Mutating a nanobody against a clostridial acetyltransferase

Target, an acetyltransferase from Clostridia: MSLVIRKIEENDYKDVEILTREAFWNVYKPGCCEHLVVNNIHKDKKSIEDLELVALYDNKIIGHIVCTKGQVKGVDNETFITFGPLSIMPEFQGNGIGSKLISISLQKATRLGYSAVLITGDDNYYTRFGFEPASKYGIHMEGIPVEDEAPFFMVKVLKEGALDNINGYYVFDDCYNVSDDEVDEFDKEFTPKVKEVREGQLF

Starting nanobody, numbered sequentially along the chain: QVQLQESGGGLVQPGGSLRLSCAASGDISNIKIIGWYRQSPGKQRELVATILYIIGLSHVYSVKGRFTISRENAKNAWYLQMNSLKPEDTGVYYCHAFDIRRDESWGQGTQVTVSS

Backbone model:
């Protein structure tokens, strides 16, 4: 048994797309879209490469995290980041690999001088990494009223004082917006899989 | 631009259930966020449940564990399932959409009344 976590390499790109497709397939919709997001992040050079990690078991990629830059409106700097997608091969989930990927990426982001990480997700999971509602710092998500706590929209401050005198709306990179038609065309490059309607899907 | 129409409100006894429907038309493929809000008498609108359609970052959030937002697969309708209703849940319930062009749309609202 050997688990290795390392920085992504260009030769990994197709394997991480396959991993992402496996990790998200039929989770939120019949099929998935997240592999196209990863492809676009790479193709459009949106990844913060020093923060993009893969986890390998027996020399096979079974985990992946990617980070992109976002922006607080009215703040002219590039020190706010988001991670996602985070993908773990289904048979390896629940073994703490995702937490290791997050922790290592956050440590690297701190060393590289980034100010803060902003994400959406399960607040019960992410508070262990020091995330808290972004609204406490006056940072809000467009489309959600500023008076709502919005505990699913969270921030981790990486640099002491970095959010002092900062408030406004956070905008995620547009790489996270893909269409069904684009995904259907892209998915033709992969081995066919069965799309299934499942209870609790969002799409 | 998206147009929204709520339905399914009504009078229900405490402990009962209702399922609200939000029918959408127009450029629905551009929706980034869809949510249910309620306005109780004398209060501001408040978020009840939301779905975030930011791929790779998607998230479902409900303020009350008794409420669940959902979508009928590939249909132009979203639902709010409200269970174990209490008198304090009384109010007008609005569907809201925010799209990729930063346009927002509100429905006209549907009244929910929880009383004996």
């Amino acid at each position: 048994m050997s688990l290795v976590i390392r920085k992504i390499e260009e030769n990994d790109y197709k394997d991480v797309e396959i991993l992402t497709r496996e990790a998200f397939w039929n989770v939120y919709k019949p099929g998935c879209c997240e592999h196209l997001v990863v492809n676009n992040i790479h193709k459009d050079k949106k990844s913060i490469e020093d923060l993009e990690l893969v986890a390998l078991y027996d020399n096979k990629i079974i985990g992946h995290i990617v980070c992109t830059k976002g922006q607080v409106k009215g703040v002219d700097n590039e020190t706010f980041i988001t991670f996602g997608p985070l993908s773990i091969m289904p048979e390896f989930q629940g073994n703490g690999i995702g937490s290791k990927l997050i922790s290592i990426s956050l440590q690297k982001a701190t060393r590289l001088g980034y100010s803060a990480v902003l994400i959406t997700g399960d607040d019960n999971y992410y508070t262990r990494f020091g995330f808290e509602p972004a609204s406490k710092y006056g940072i809000h998500m467009e489309g959600i009223p500023v008076e709502d706590e919005a505990p699913f929209f969270m921030v981790k401050v990486l640099k002491e004082g970095a959010l002092d005198n900062i408030n406004g709306y956070y905008v995620f990179d547009d790489c996270y917006n893909v269409s069904d038609d684009e995904v259907d065309e892209f998915d033709k490059e992969f081995t066919p899989k069965v799309k299934e309607v499942r209870e609790g899907q969002l799409f | 631009q998206v147009q929204l129409q709520e339905s399914g409100g009504g009078l229900v006894q405490p402990g009962g259930s209702l399922r609200l429907s939000c029918a959408a038309s127009g450029d629905i493929s551009n929706i980034k966020i869809i949510g249910w809000y309620r306005q109780s008498p004398g209060k501001q609108r408040e978020l009840v449940a939301t779905i975030l359609y930011i791929i790779g970052l998607s998230h479902v959030y409900s303020v009350k564990g008794r409420f669940t937002i959902s979508r009928e697969n590939a249909k132009n309708a979203w639902y709010l399932q409200m269970n174990s209703l209490k008198p304090e849940d009384t109010g007008v319930y609005y569907c809201h959409a925010f799209d990729i062009r930063r346009d927002e749309s509100w429905g006209q609202g549907t009244q929910v009344t929880v009383s004996s």

All structures and binding effects below were computed, not measured.

1. Modeling suggested that, with leucine in place of Ile55, arginine in place of Gly56, glycine in place of Ser58 and leucine in place of Arg102, the binder lost affinity. The pose shifted, and CDR2 residue 55 lost its backbone hydrogen bond to target Tyr176. Arg56 paired with target Asp180 but sat near the like-charged Lys29, while CDR3 gave up its salt bridge to target Glu142. The starting design remained the parent sequence.

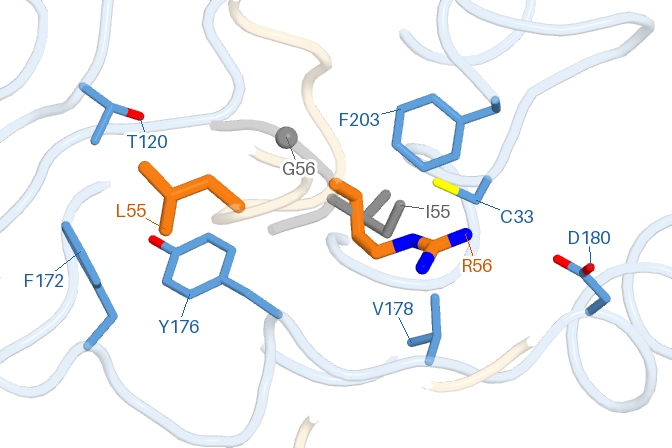
Leucine for Ile55 and arginine for Gly56 near target Cys33, Tyr176 and Asp180, with old side chains gray, new ones orange and target residues blue. Here and below, any dashes link polar atoms that lie close in one sampled model; the discussion ignores those that don't recur across predictions.

2. The variant with histidine in place of Ile33, tryptophan in place of Ile51, phenylalanine in place of Tyr53 and leucine in place of Arg102 was predicted to perform far worse than the parent. No reliable pose emerged. Ile33 in CDR1 had rested on target Gly143 and Ile144, and Ile51 and Tyr53 on target Leu202, so several anchors changed at once.

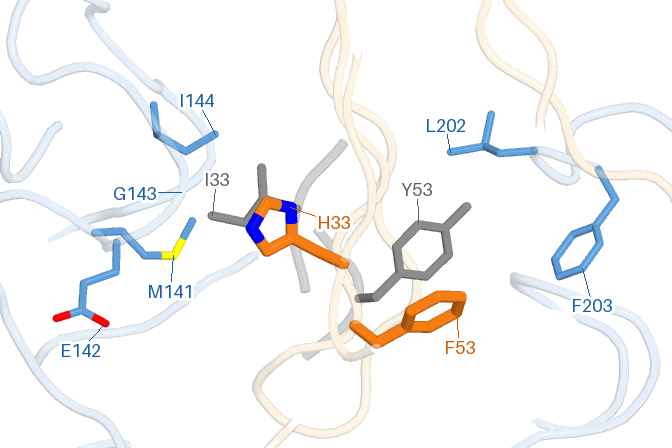
Phenylalanine for Tyr53 and histidine for Ile33, with target Gly143, Ile144, Leu202 and Phe203.

3. Per the model, valine in place of Ile51 and leucine in place of Tyr53 probably boosted affinity. Both smaller side chains lay against Phe203 at the target's C-terminus, and the binder's His59 gained a hydrogen bond to target Glu34. Tyr53's hydrogen bond to the target Leu202 backbone was apparently dispensable. This variant became the parent.

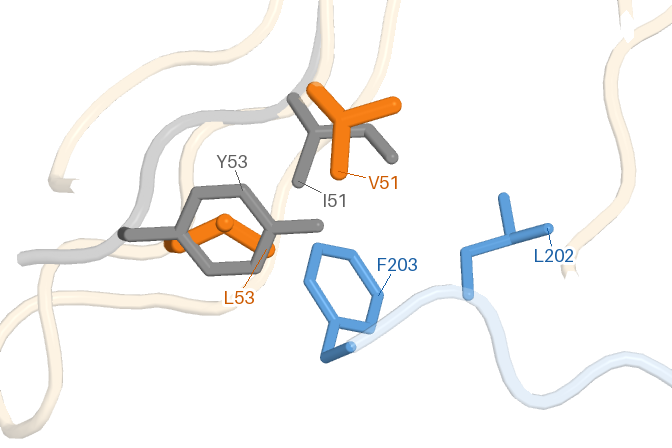
Leucine for Tyr53 and valine for Ile51 beside target Leu202 and Phe203.

4. The predicted outcome of lysine in place of Ile55, phenylalanine in place of Leu57, threonine in place of Ser58 and tryptophan in place of Arg102 was a loss. In a shifted pose, Phe57 and Thr58 found additional packing. However, Lys55 brought a charge against target Cys33, Val178 and Phe203, and Trp102 could not keep the salt bridge to target Glu142. Either may have outweighed the gains.

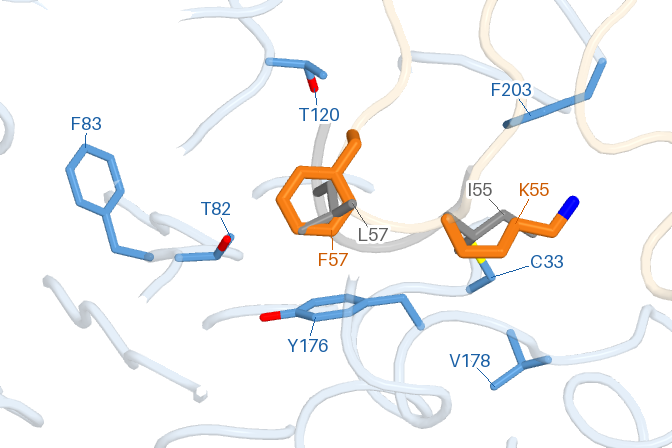
Phenylalanine for Leu57 and lysine for Ile55 near target Thr82, Tyr176, Val178 and Phe203.

5. For the variant with glutamate in place of Val51 and methionine in place of Leu52, predicted affinity declined sharply. The model could not settle on a pose. Val51 had touched target Phe203, and Leu52 target Thr120 and Phe152. A carboxylate plausibly suited the oily surroundings of position 51 poorly, though methionine may have contributed.

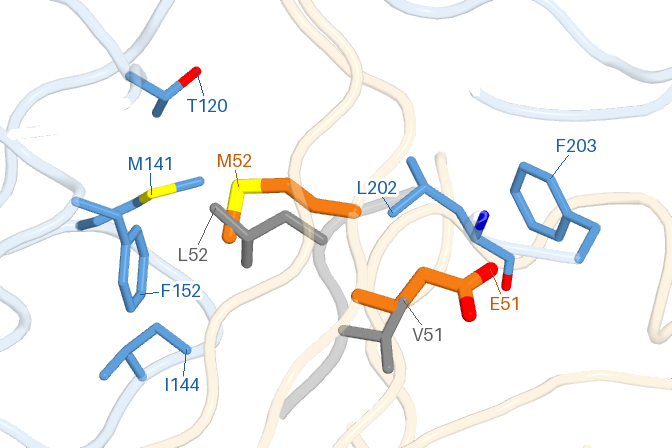
Methionine for Leu52 and glutamate for Val51, with target Thr120, Phe152 and Phe203.

6. Modeling suggested that, with glycine in place of Ser29, serine in place of Asn30, glutamine in place of Ser58 and threonine in place of Asp99, the binder gained affinity. Ser58 had hydrogen-bonded to the target Thr120 backbone. In the new pose, Gln58 instead bonded to the backbone of target Gly200 and Leu202 and packed against Tyr28, Leu202 and Phe203. Its long, amide-tipped side chain was the likeliest contributor, since the other mutated residues made little or no contact. All four mutations were carried forward.

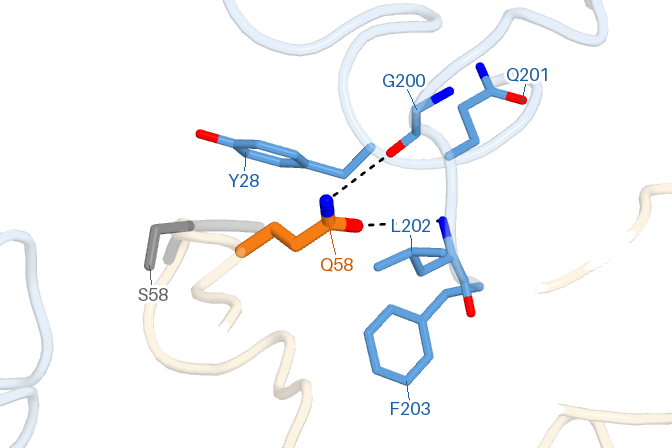
Glutamine for Ser58 near target Tyr28, Gly200, Leu202 and Phe203, with the old binder superposed on the new pose.

7. The form with arginine in place of Leu57, isoleucine in place of Gln58, asparagine in place of Ile100 and glutamine in place of Arg102 performed much worse than the parent in the model. Ile58 kept some packing but could not hydrogen-bond to the target's tail. Gln102 lost the salt bridges to target Glu142 and Asp174, Asn100 lost contact with target Ser179, and Arg57 only grazed the surface. The missing polar anchors probably mattered.

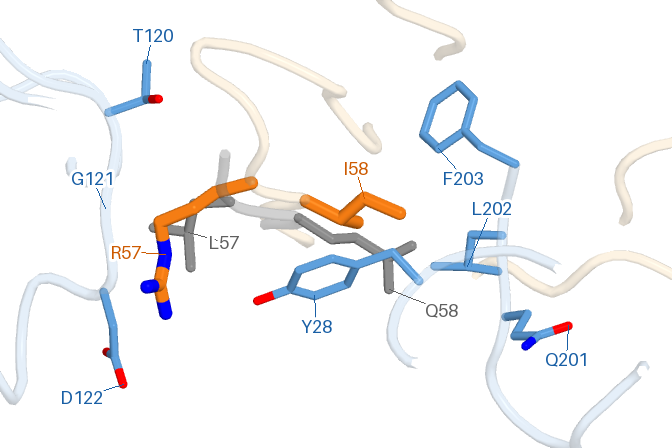
Isoleucine for Gln58 and arginine for Leu57 near target Tyr28, Leu202 and Phe203.

8. Per the model, isoleucine in place of Val51, alanine in place of Leu52, threonine in place of Leu57 and tyrosine in place of Arg101 probably raised affinity. The restored Ile51 covered target Leu202 and Phe203, as valine had. Ala52 kept target Phe152 but released Thr120 and Met141, while Thr57 and Tyr101 made only glancing contact. The binder's His59 gained a hydrogen bond to target Thr120, and framework Leu47 reached target Asp148, so trimming CDR2 may have let other residues seat better. This became the parent.

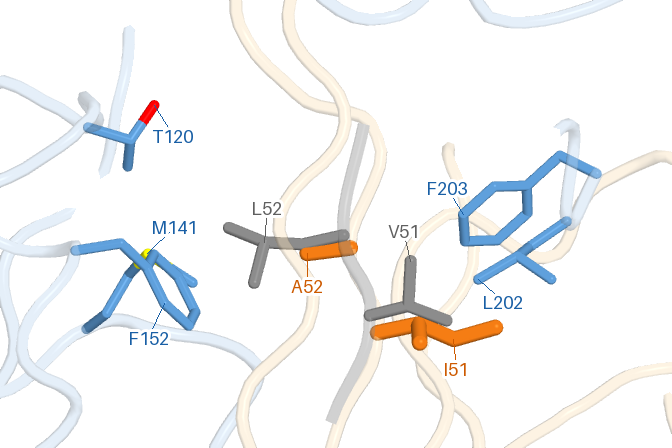
Alanine for Leu52 and isoleucine for Val51, with target Thr120, Met141, Phe152, Leu202 and Phe203.

9. The computed outcome of threonine in place of Ile28, leucine in place of Ile31, arginine in place of Leu53 and glycine in place of Gln58 was weaker binding. The CDR1 mutations lay at or beyond the interface's edge. Arg53 formed a salt bridge with target Asp180, but approached Lys29 and left Tyr28. Gly58 lost glutamine's hydrogen bonds to the target's tail, which the new ion pair apparently did not make up for.

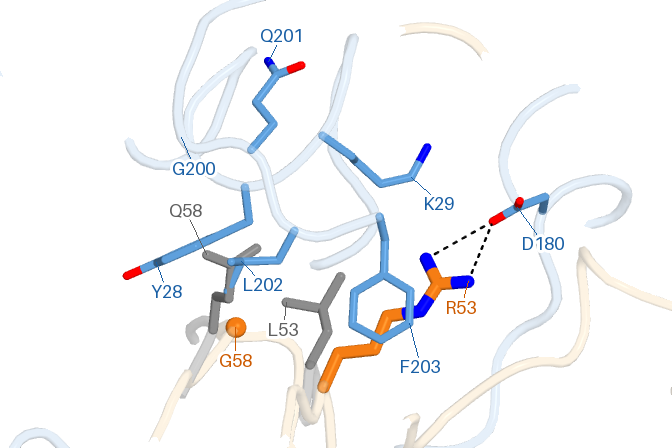
Glycine for Gln58 and arginine for Leu53 near target Tyr28, Lys29, Asp180 and Leu202.

10. For the variant with leucine in place of Gly29, threonine in place of Leu53, serine in place of Thr57 and valine in place of Ile100, modeled affinity fell steeply. Thr53 no longer reached target Tyr28, although Ser57 packed there. Val100 lost the backbone hydrogen bond to target Asn177 and the contact with Ser179, while Leu29 stayed peripheral. These modest changes only partly explained the drop.

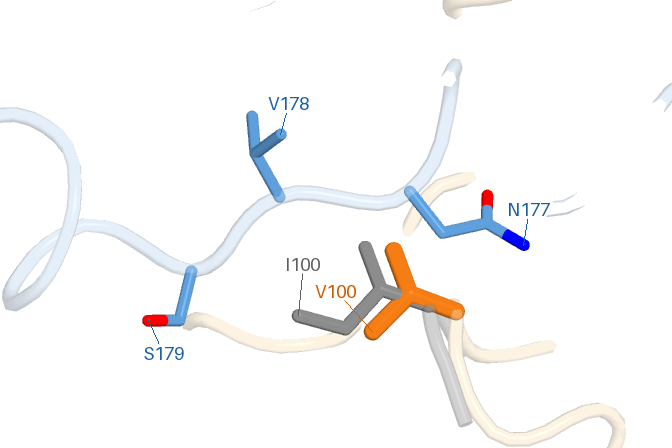
Valine for Ile100 beside target Asn177, Val178 and Ser179.

11. Modeling suggested that, with leucine in place of Ile31, threonine in place of Ile55, lysine in place of Tyr101 and arginine in place of Glu104, the binder lost much of its affinity. Thr55 still met target Phe172 and Tyr176 but traded Gly84 for Thr82, and its hydroxyl may have suited that aromatic patch poorly. Arg104 packed on target Pro145, residues 31 and 101 contributed little, and framework Trp78 lost its hydrogen bond to the target Leu202 backbone.

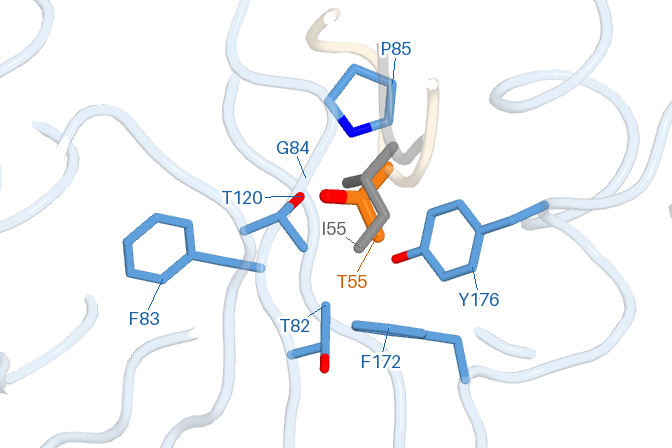
Threonine for Ile55 near target Thr82, Gly84, Phe172 and Tyr176.

12. The form with valine in place of Ala52, arginine in place of Leu53, glycine in place of Thr57 and methionine in place of Phe98 was predicted to perform worse than the parent. Val52 and Met98 kept their predecessors' partners, and Arg53 again exchanged target Tyr28 for Asp180. The pose shifted, breaking framework Tyr37's contact with target Val146 and Leu47's hydrogen bond to target Asp148, which may have been the cost.

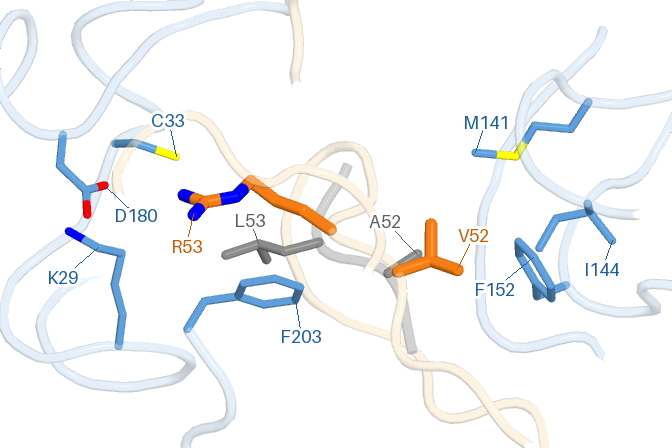
Arginine for Leu53 and valine for Ala52, with target Lys29, Phe152, Asp180 and Phe203.

13. Per the model, leucine in place of Ala52, asparagine in place of Gly56, methionine in place of Thr57 and phenylalanine in place of Arg102 probably lowered affinity greatly. Leu52 added contact with target Ile144, but Asn56 and Met57 only brushed their surroundings. Phe102 forfeited the salt bridges to target Glu142 and Asp174 and the hydrogen bond to the Phe172 backbone, a likely penalty at this acidic patch.

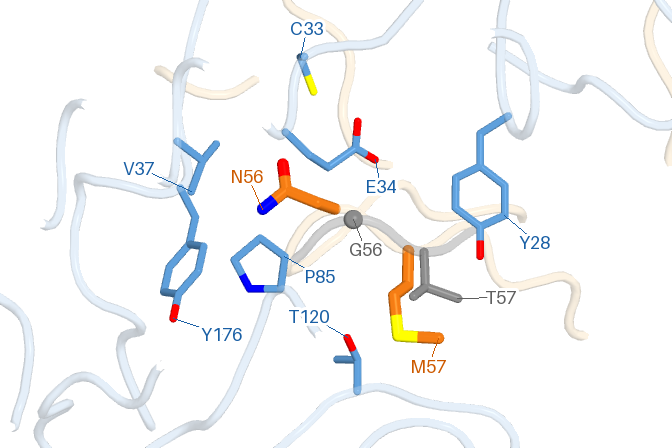
Asparagine for Gly56 and methionine for Thr57 near target Tyr28, Glu34, Pro85 and Thr120.

14. The predicted outcome of aspartate in place of Ile51, isoleucine in place of Leu53, histidine in place of Gly56 and leucine in place of His59 was a large loss. Asp51 put a charge beside target Leu202 and left Phe203, while Ile53 swapped target Tyr28 for Leu202. Leu59 lost the hydrogen bond to target Thr120. His56 skimmed the target around Gly84 and Pro85 without firm packing, perhaps because space there was tight.

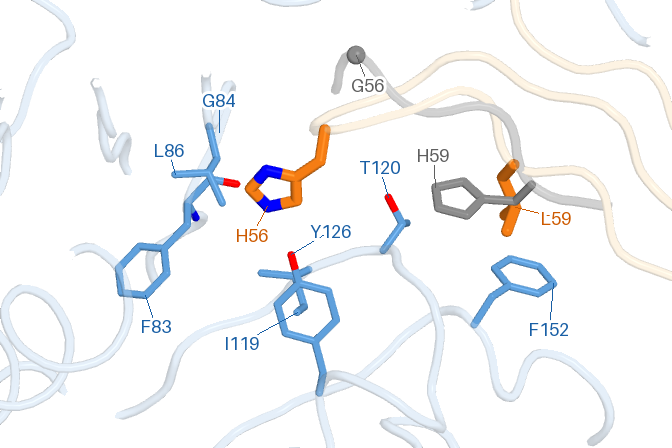
Histidine for Gly56 and leucine for His59 near target Phe83, Gly84, Thr120 and Phe152.

15. For the variant with methionine in place of Ile51, leucine in place of Phe98, histidine in place of Ile100 and arginine in place of Glu104, computed affinity declined sharply. Met51 slipped off target Leu202 and Phe203, and Leu98 barely reached target Glu142 and Gly143, where the flat ring had rested. His100 hydrogen-bonded to the target Val178 backbone but lost the bond to Asn177, and Arg104 was marginal. Lost packing was a plausible cause.

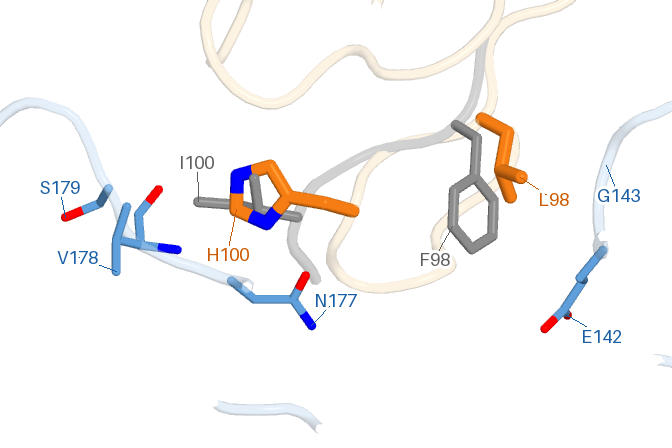
Histidine for Ile100 and leucine for Phe98 near target Glu142, Gly143, Asn177 and Val178.

The best design was variant 8, which built on variants 3 and 6. It had a confidently modeled interface and was predicted to bind far better than the start.

Final sequence: QVQLQESGGGLVQPGGSLRLSCAASGDIGSIKIIGWYRQSPGKQRELVATIALIIGTQHVYSVKGRFTISRENAKNAWYLQMNSLKPEDTGVYYCHAFTIYRDESWGQGTQVTVSS

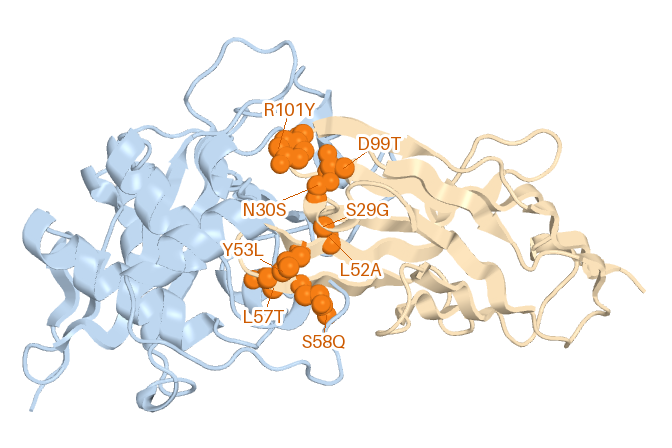
The final complex, with the target pale blue, the binder pale orange and side chains differing from the start as orange spheres.

Mutations always came in groups, so preferences at single positions remained inferences. In CDR2, the predictions favored branched hydrophobic residues against the target's Leu202 and Phe203 tail: isoleucine or valine at 51 and leucine at 53. They also favored Gln58 bonding to that tail's backbone, Ile54 and Ile55 against target Phe172, His59 bonding to target Thr120, glycine at 56, and compact alanine and threonine at 52 and 57.

In CDR3, they favored Phe98 over target Glu142 and Gly143, Ile100 against target Asn177, and the positive charge of Arg102 at target Glu142 and Asp174. Framework Tyr37, Leu47 and Tyr61 extended the interface along the target loop from Pro145 to Phe152.

The predictions argued against acidic residues at 51, polar or charged residues at 55, any tested side chain at 56, and replacing Arg102. Reaching for target Asp180 with an arginine, beside target Lys29, never came with a predicted gain.